# Side-chain swaps in a nanobody against L-asparaginase

The target was L-asparaginase from Xanthomonadales, possibly a single domain of it.

Target sequence: MNATRQAIAKAMDDSAAAWTAGDLDGFMRLYEDAPTTRYINAHGMVTGYAAIRAAYAPRFSAATGKPMGKLRLELIDVQQLGPQHAFVIGRYHLAQPDGSEATGITTLLFHAHDGQWHIVVDHTS

Starting nanobody, numbered sequentially rather than by an antibody scheme: QVQLVESGGGLVQAGGSLRLSCAASGSISSFVMLGWYRQAPGKQRELVAAIFVEGDIEYADSVKGRFTLSRDNAKNTVYLQMNSLKPEDTAVYYCNVIISTQYWGQGTQVTVSS

Modelled complex:
Amino acid sequence: MNATRQAIAKAMDDSAAAWTAGDLDGFMRLYEDAPTTRYINAHGMVTGYAAIRAAYAPRFSAATGKPMGKLRLELIDVQQLGPQHAFVIGRYHLAQPDGSEATGITTLLFHAHDGQWHIVVDHTS
Amino acid sequence: QVQLVESGGGLVQAGGSLRLSCAASGSISSFVMLGWYRQAPGKQRELVAAIFVEGDIEYADSVKGRFTLSRDNAKNTVYLQMNSLKPEDTAVYYCNVIISTQYWGQGTQVTVSS
């Protein structure tokens, strides 16, 4: 286990805890605050930190009536591509109070900034 | 689905230059990472230079200022210009592309003699 894997795991755990706590800003801290940051899913692509935050914001609104659920991010593989880039495969697990669970694969490109790792590309299925 | 063909390696004297090319047979427009790794005998494969989808370019510290990564999107080709070559640059150089999976070329030998 190297320092990069440990740092990425902690960043992912902190973001998952923030989701569970309903903390949008804490959840979003995992994403690189840049206009080039990308989020991709089955419905399309969102480009830019601000746009990604806006896409998540309704889910964090109390007006939905839906609880956040307990999010856990499982780290399957970490491949450091260079001193400042790592390619990560993970699985999200979202457990709801009613006992249901959503899960999927997430493929992430991380970039190191000031010793902290942030997502620059998120492809979640 | 993507095939990578390296060229431009060979024998060169220290202080000389080489230009490596990597031609891709399939589309790399949706790349996550494009670049070059190298492996000297008895050593682990190491990053030399790469461009990432957000536009950032990384170089190994040992090659900064001497090597330049570039690409030609029309030719679907990645280049590595290697100047001021040193004997410690001797290695097999591999083109590497990540899209959804990682693709490698077969490698091209670079030998730098004193």

Nothing was tested in an assay, so all structures and effects on binding are model predictions.

## CDR2 and its neighbours on the target

The first trial, E54Q/E58D in the binder's CDR2, was predicted to destabilize the complex relative to the starting design. Binder E54 had hydrogen-bonded to target H85 and rested against V120. Binder E58 had lain along target G82, P83, Q84 and H85, hydrogen-bonding to the backbone of the last two and to the H85 side chain. The variant could not be placed reliably. The shorter aspartate may have fallen short of these partners, but the two swaps were not separated.

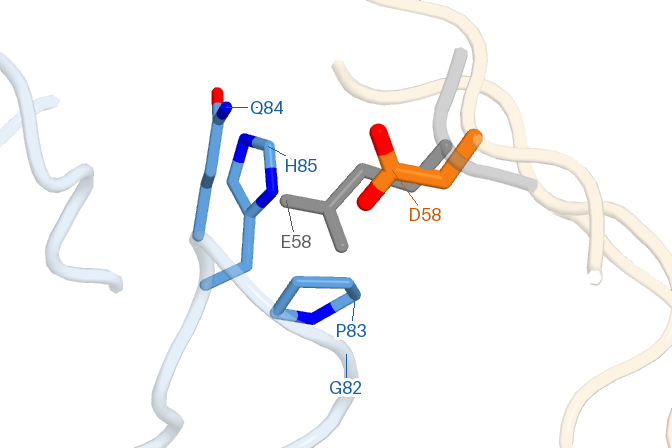
Binder swap E58D beside target G82, P83, Q84 and H85, with the old side chain gray, the new one orange and target residues blue. The close-ups each come from a single predicted structure, whose polar contacts are dashed; only those that persist from model to model count as bonds in the text.

E58Y was predicted to impair binding. It replaced the carboxylate that hydrogen-bonded to target Q84 and H85 with a bulky phenol. The binder's position was again uncertain, so no new contacts were available to explain the result.

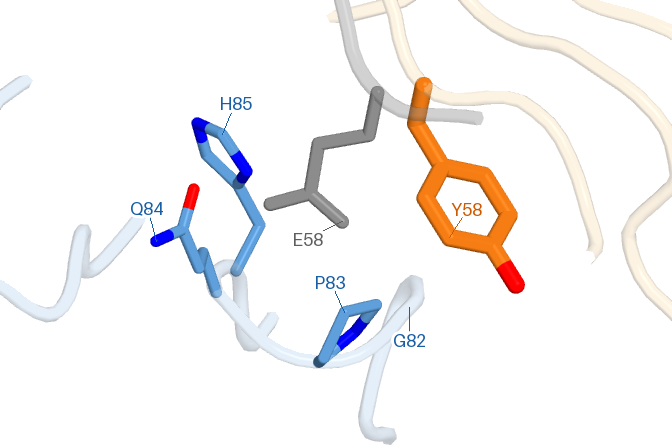
Binder swap E58Y beside target G82, P83, Q84 and H85.

V53S was predicted to be beneficial and became the running best. Binder V53 had only grazed target R38, L109 and V121, and serine did likewise while also brushing V120. The clearer change lay in CDR1, where the backbones of binder S30 and F31 gained hydrogen bonds to target R38. The smaller side chain may have let that loop settle closer to the arginine.

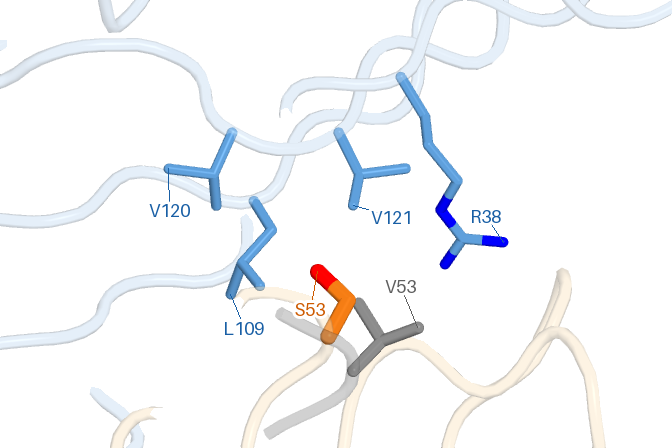
Binder swap V53S with target R38, L109, V120 and V121.

## CDR1 and CDR3 over the target's strands

V32L, in CDR1, was predicted to be neutral and was not kept. Valine had sat against target F87, L109 and V121, whereas leucine touched only F87 and V121. Both CDR1 backbone bonds to target R38 disappeared, while binder Q102 recovered a hydrogen bond to target Q79 that the starting design had made. These changes may have offset one another.

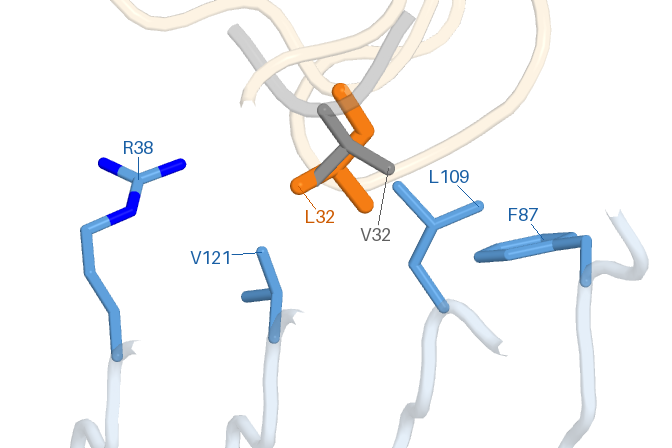
Binder swap V32L with target R38, F87, L109 and V121.

S100V, in CDR3, was inferior to the running best by the score. Serine had made only glancing contact with target F87, T107 and H123, and valine pressed against H123. That firmer contact did not account for the decline, although a branched, nonpolar side chain might have suited the loop less well.

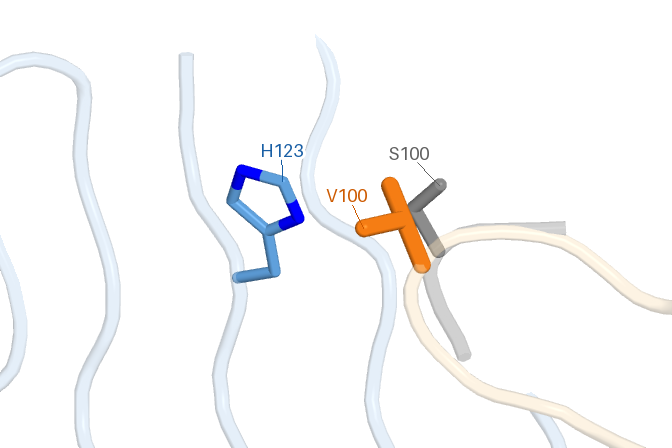
Binder swap S100V next to target H123.

I99L was predicted to stabilize the complex and was carried forward with V53S. Neither isoleucine nor leucine touched the target consistently, but binder Q102 regained its hydrogen bond to target Q79. Any benefit was probably indirect, perhaps arising from a change in CDR3 shape once the branch near the backbone was removed.

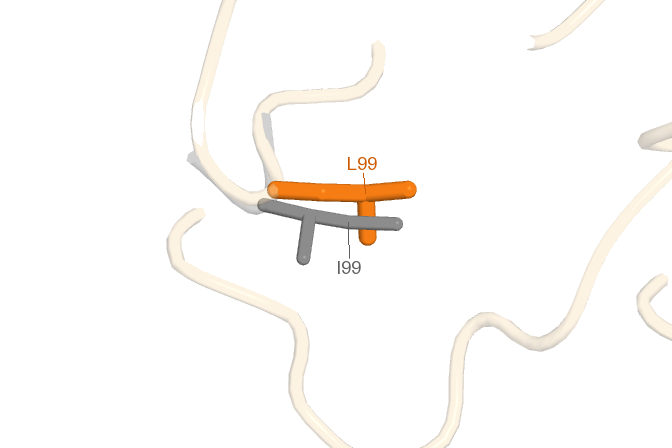
Binder swap I99L, with no target residue near enough to be drawn.

Q102I was predicted to be deleterious. It gave up the hydrogen bond to target Q79 for a nonpolar contact with F87, and binder V32 gained contact with target V121. The added packing apparently did not compensate for removing the polar partner of Q79.

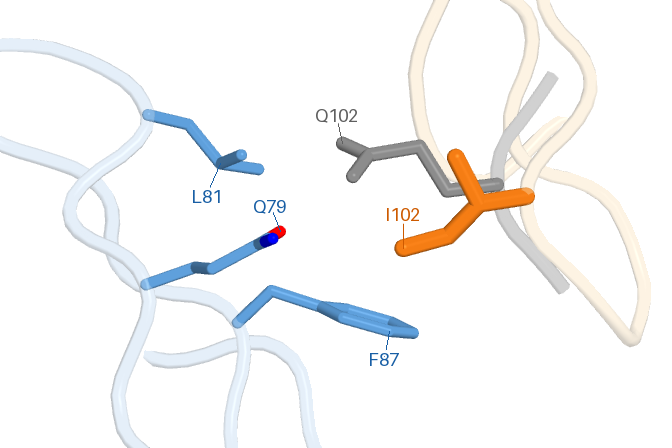
Binder swap Q102I with target Q79, L81 and F87.

## CDR2 and CDR3 around target L81

F52N, in CDR2, was predicted to impair binding severely. The phenylalanine ring had bridged target L81, H85 and L109, and with asparagine no dependable arrangement of the complex emerged. A small polar amide was presumably unable to cover the two leucines.

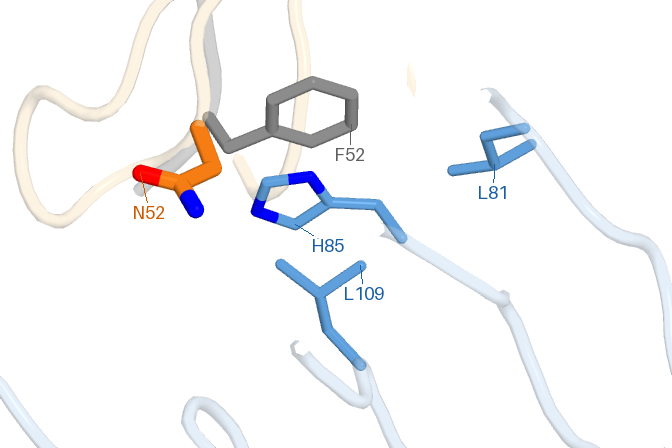
Binder swap F52N, laid onto the earlier design's pose, with target L81, H85 and L109.

E58F was predicted to be neutral, and the running best kept its glutamate. The ring leaned on target P83, in place of the glutamate's contacts with G82, Q84 and H85 and its hydrogen bonds to the last two. Binder Y37 also lost its bond to the target L81 backbone, binder E54 left target V120, and binder I98 left target L81. An aromatic ring can stack favourably on proline, but the contacts did not explain why so many losses were tolerated, or why tyrosine had fared worse in an earlier background.

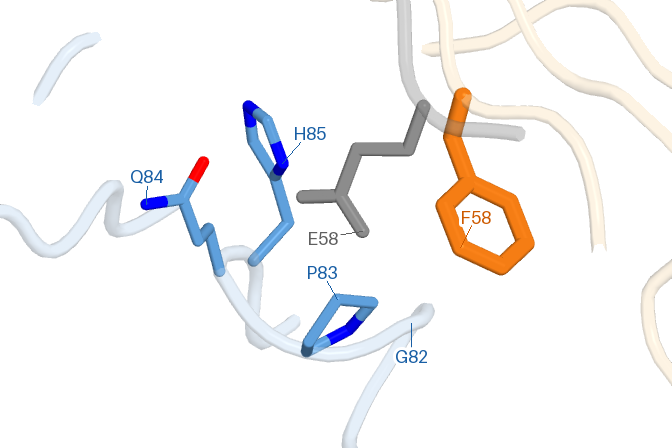
Binder swap E58F beside target G82, P83, Q84 and H85.

F52T was far inferior by the score, and its placement on the target was unresolved. Threonine has a methyl group, but it was probably too short and too polar to span target L81, H85 and L109 as the ring had.

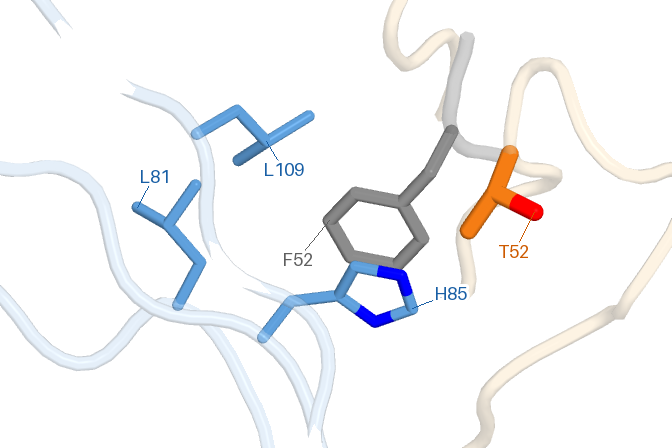
Binder swap F52T with target L81, H85 and L109.

I98W, in CDR3, was predicted to destabilize the complex greatly. Isoleucine had nestled against target L81 and F87, whereas the tryptophan variant gave no trustworthy binding geometry. Both residues are hydrophobic, which suggested that the indole was too large or the wrong shape for the space.

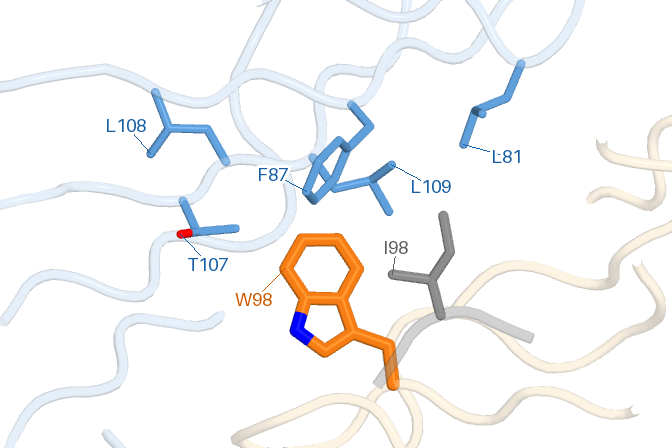
Binder swap I98W with target L81, F87, T107, L108 and L109.

## CDR1 and CDR2 near the target's arginine and histidines

S30N/E54Q was predicted to improve binding, and both swaps joined the running best. Binder S30 had by then been only skimming target R38, and N30 made a backbone hydrogen bond to it. Binder Q54 kept the hydrogen bond to target H85 and the contact with V120, though it packed less against H85. Binder V32 also gained contact with target V121.

Neither swap could be credited alone. The result did show that position 54 could bond to the histidine without a charge, and it pointed tentatively to E58D as the liability in the first trial.

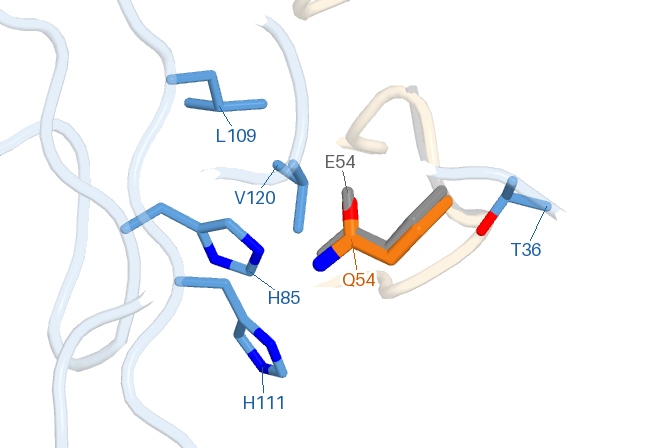
Binder swap E54Q with target T36, H85, L109, H111 and V120.

F52H was predicted to be strongly deleterious, and the complex could not be modelled with confidence. Histidine preserved a flat aromatic ring where phenylalanine had met target L81, H85 and L109, but a smaller and more polar one. Aromaticity alone therefore seemed insufficient.

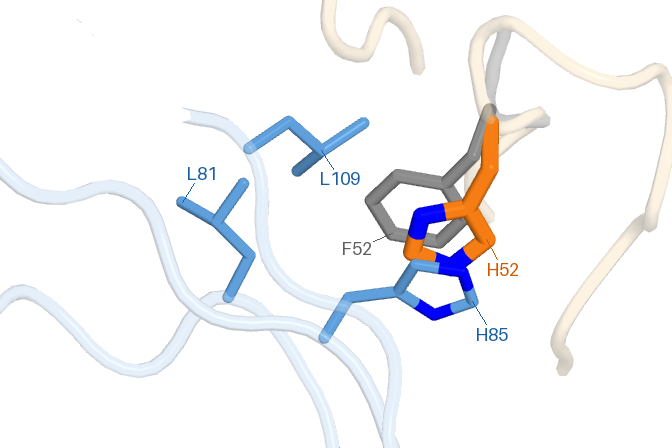
Binder swap F52H, laid onto the earlier design's pose, with target L81, H85 and L109.

D56I was superior by the score and became the running best. Aspartate had touched target H85 and hydrogen-bonded to H111, while isoleucine lay against both histidines. Nonpolar contact with the rings may have been worth more than the hydrogen bond, and it would have avoided the cost of stripping water from a carboxylate.

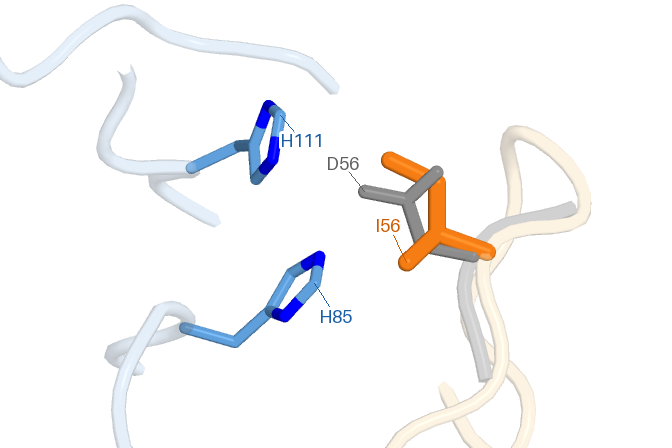
Binder swap D56I with target H85 and H111.

F52V was predicted to impair binding markedly, and left the binder without a well-defined position. Valine was nonpolar but presumably lacked the reach to cover target L81, H85 and L109 together, so hydrophobicity alone also seemed insufficient.

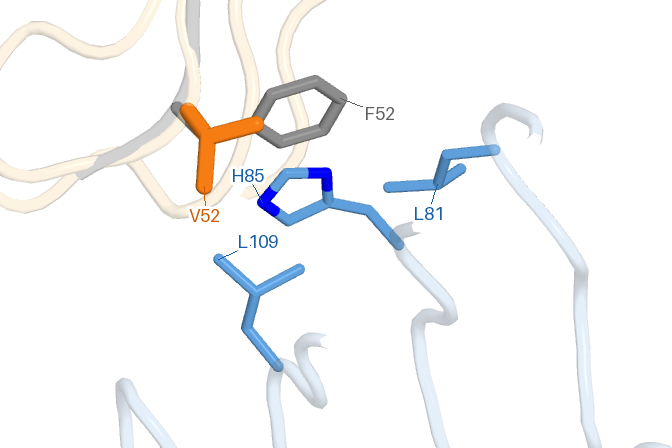
Binder swap F52V, laid onto the earlier design's pose, with target L81, H85 and L109.

F52S was predicted to destabilize the complex substantially. Serine still touched target H85 but reached neither L81 nor L109. Binder M33 picked up contacts with target H85 and L109, and binder E58 gained a bond to the H85 backbone, while binder Q54 lost its bond to that histidine. The methionine appeared to fill part of the vacated space without making up for the ring.

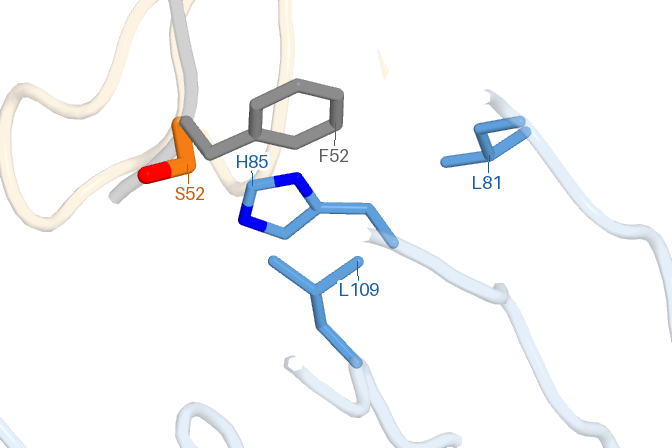
Binder swap F52S with target L81, H85 and L109.

## What the target asks of a binder

The best design overall carried S30N/V53S/E54Q/D56I/I99L. It was far superior to the starting design by the score, and its interface was predicted with confidence.

Final sequence: QVQLVESGGGLVQAGGSLRLSCAASGSISNFVMLGWYRQAPGKQRELVAAIFSQGIIEYADSVKGRFTLSRDNAKNTVYLQMNSLKPEDTAVYYCNVILSTQYWGQGTQVTVSS

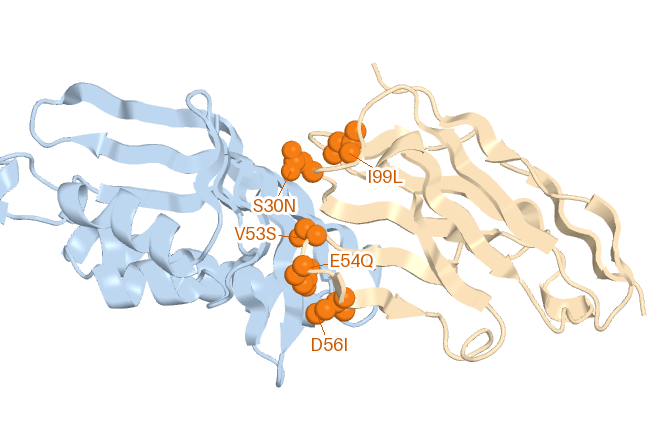
The whole final complex, with the target pale blue, the binder pale orange and side chains that differ from the start as orange spheres.

The predictions favoured close nonpolar cover of the target's strand residues L81, F87, L109 and V121. Binder F52 was central, and every smaller or more polar replacement tried was far worse. Binder I98 supplied a medium-sized aliphatic side chain against target L81 and F87, where tryptophan was disfavoured. Binder V32 and M33 completed the cover, and leucine at 32 brought no gain.

Around this core, the predictions favoured a mixed border. Near target H85 and H111, the binder did best with isoleucine at 56, hydrogen-bonding glutamine at 54 and glutamate at 58. Phenylalanine was tolerated at 58, but tyrosine was disfavoured, as was aspartate in the one pairing tried. Further hydrogen bonds joined the backbones of binder N30 and F31 to target R38, and binder framework residue Y37 to the target L81 backbone.

Serine at binder position 53 and leucine at 99 were preferred despite little direct contact, probably through their effects on loop shape. The predictions argued against replacing polar binder S100 or Q102 with branched hydrophobic residues, even though Q102 held its bond to target Q79 only in some designs and not in the final one.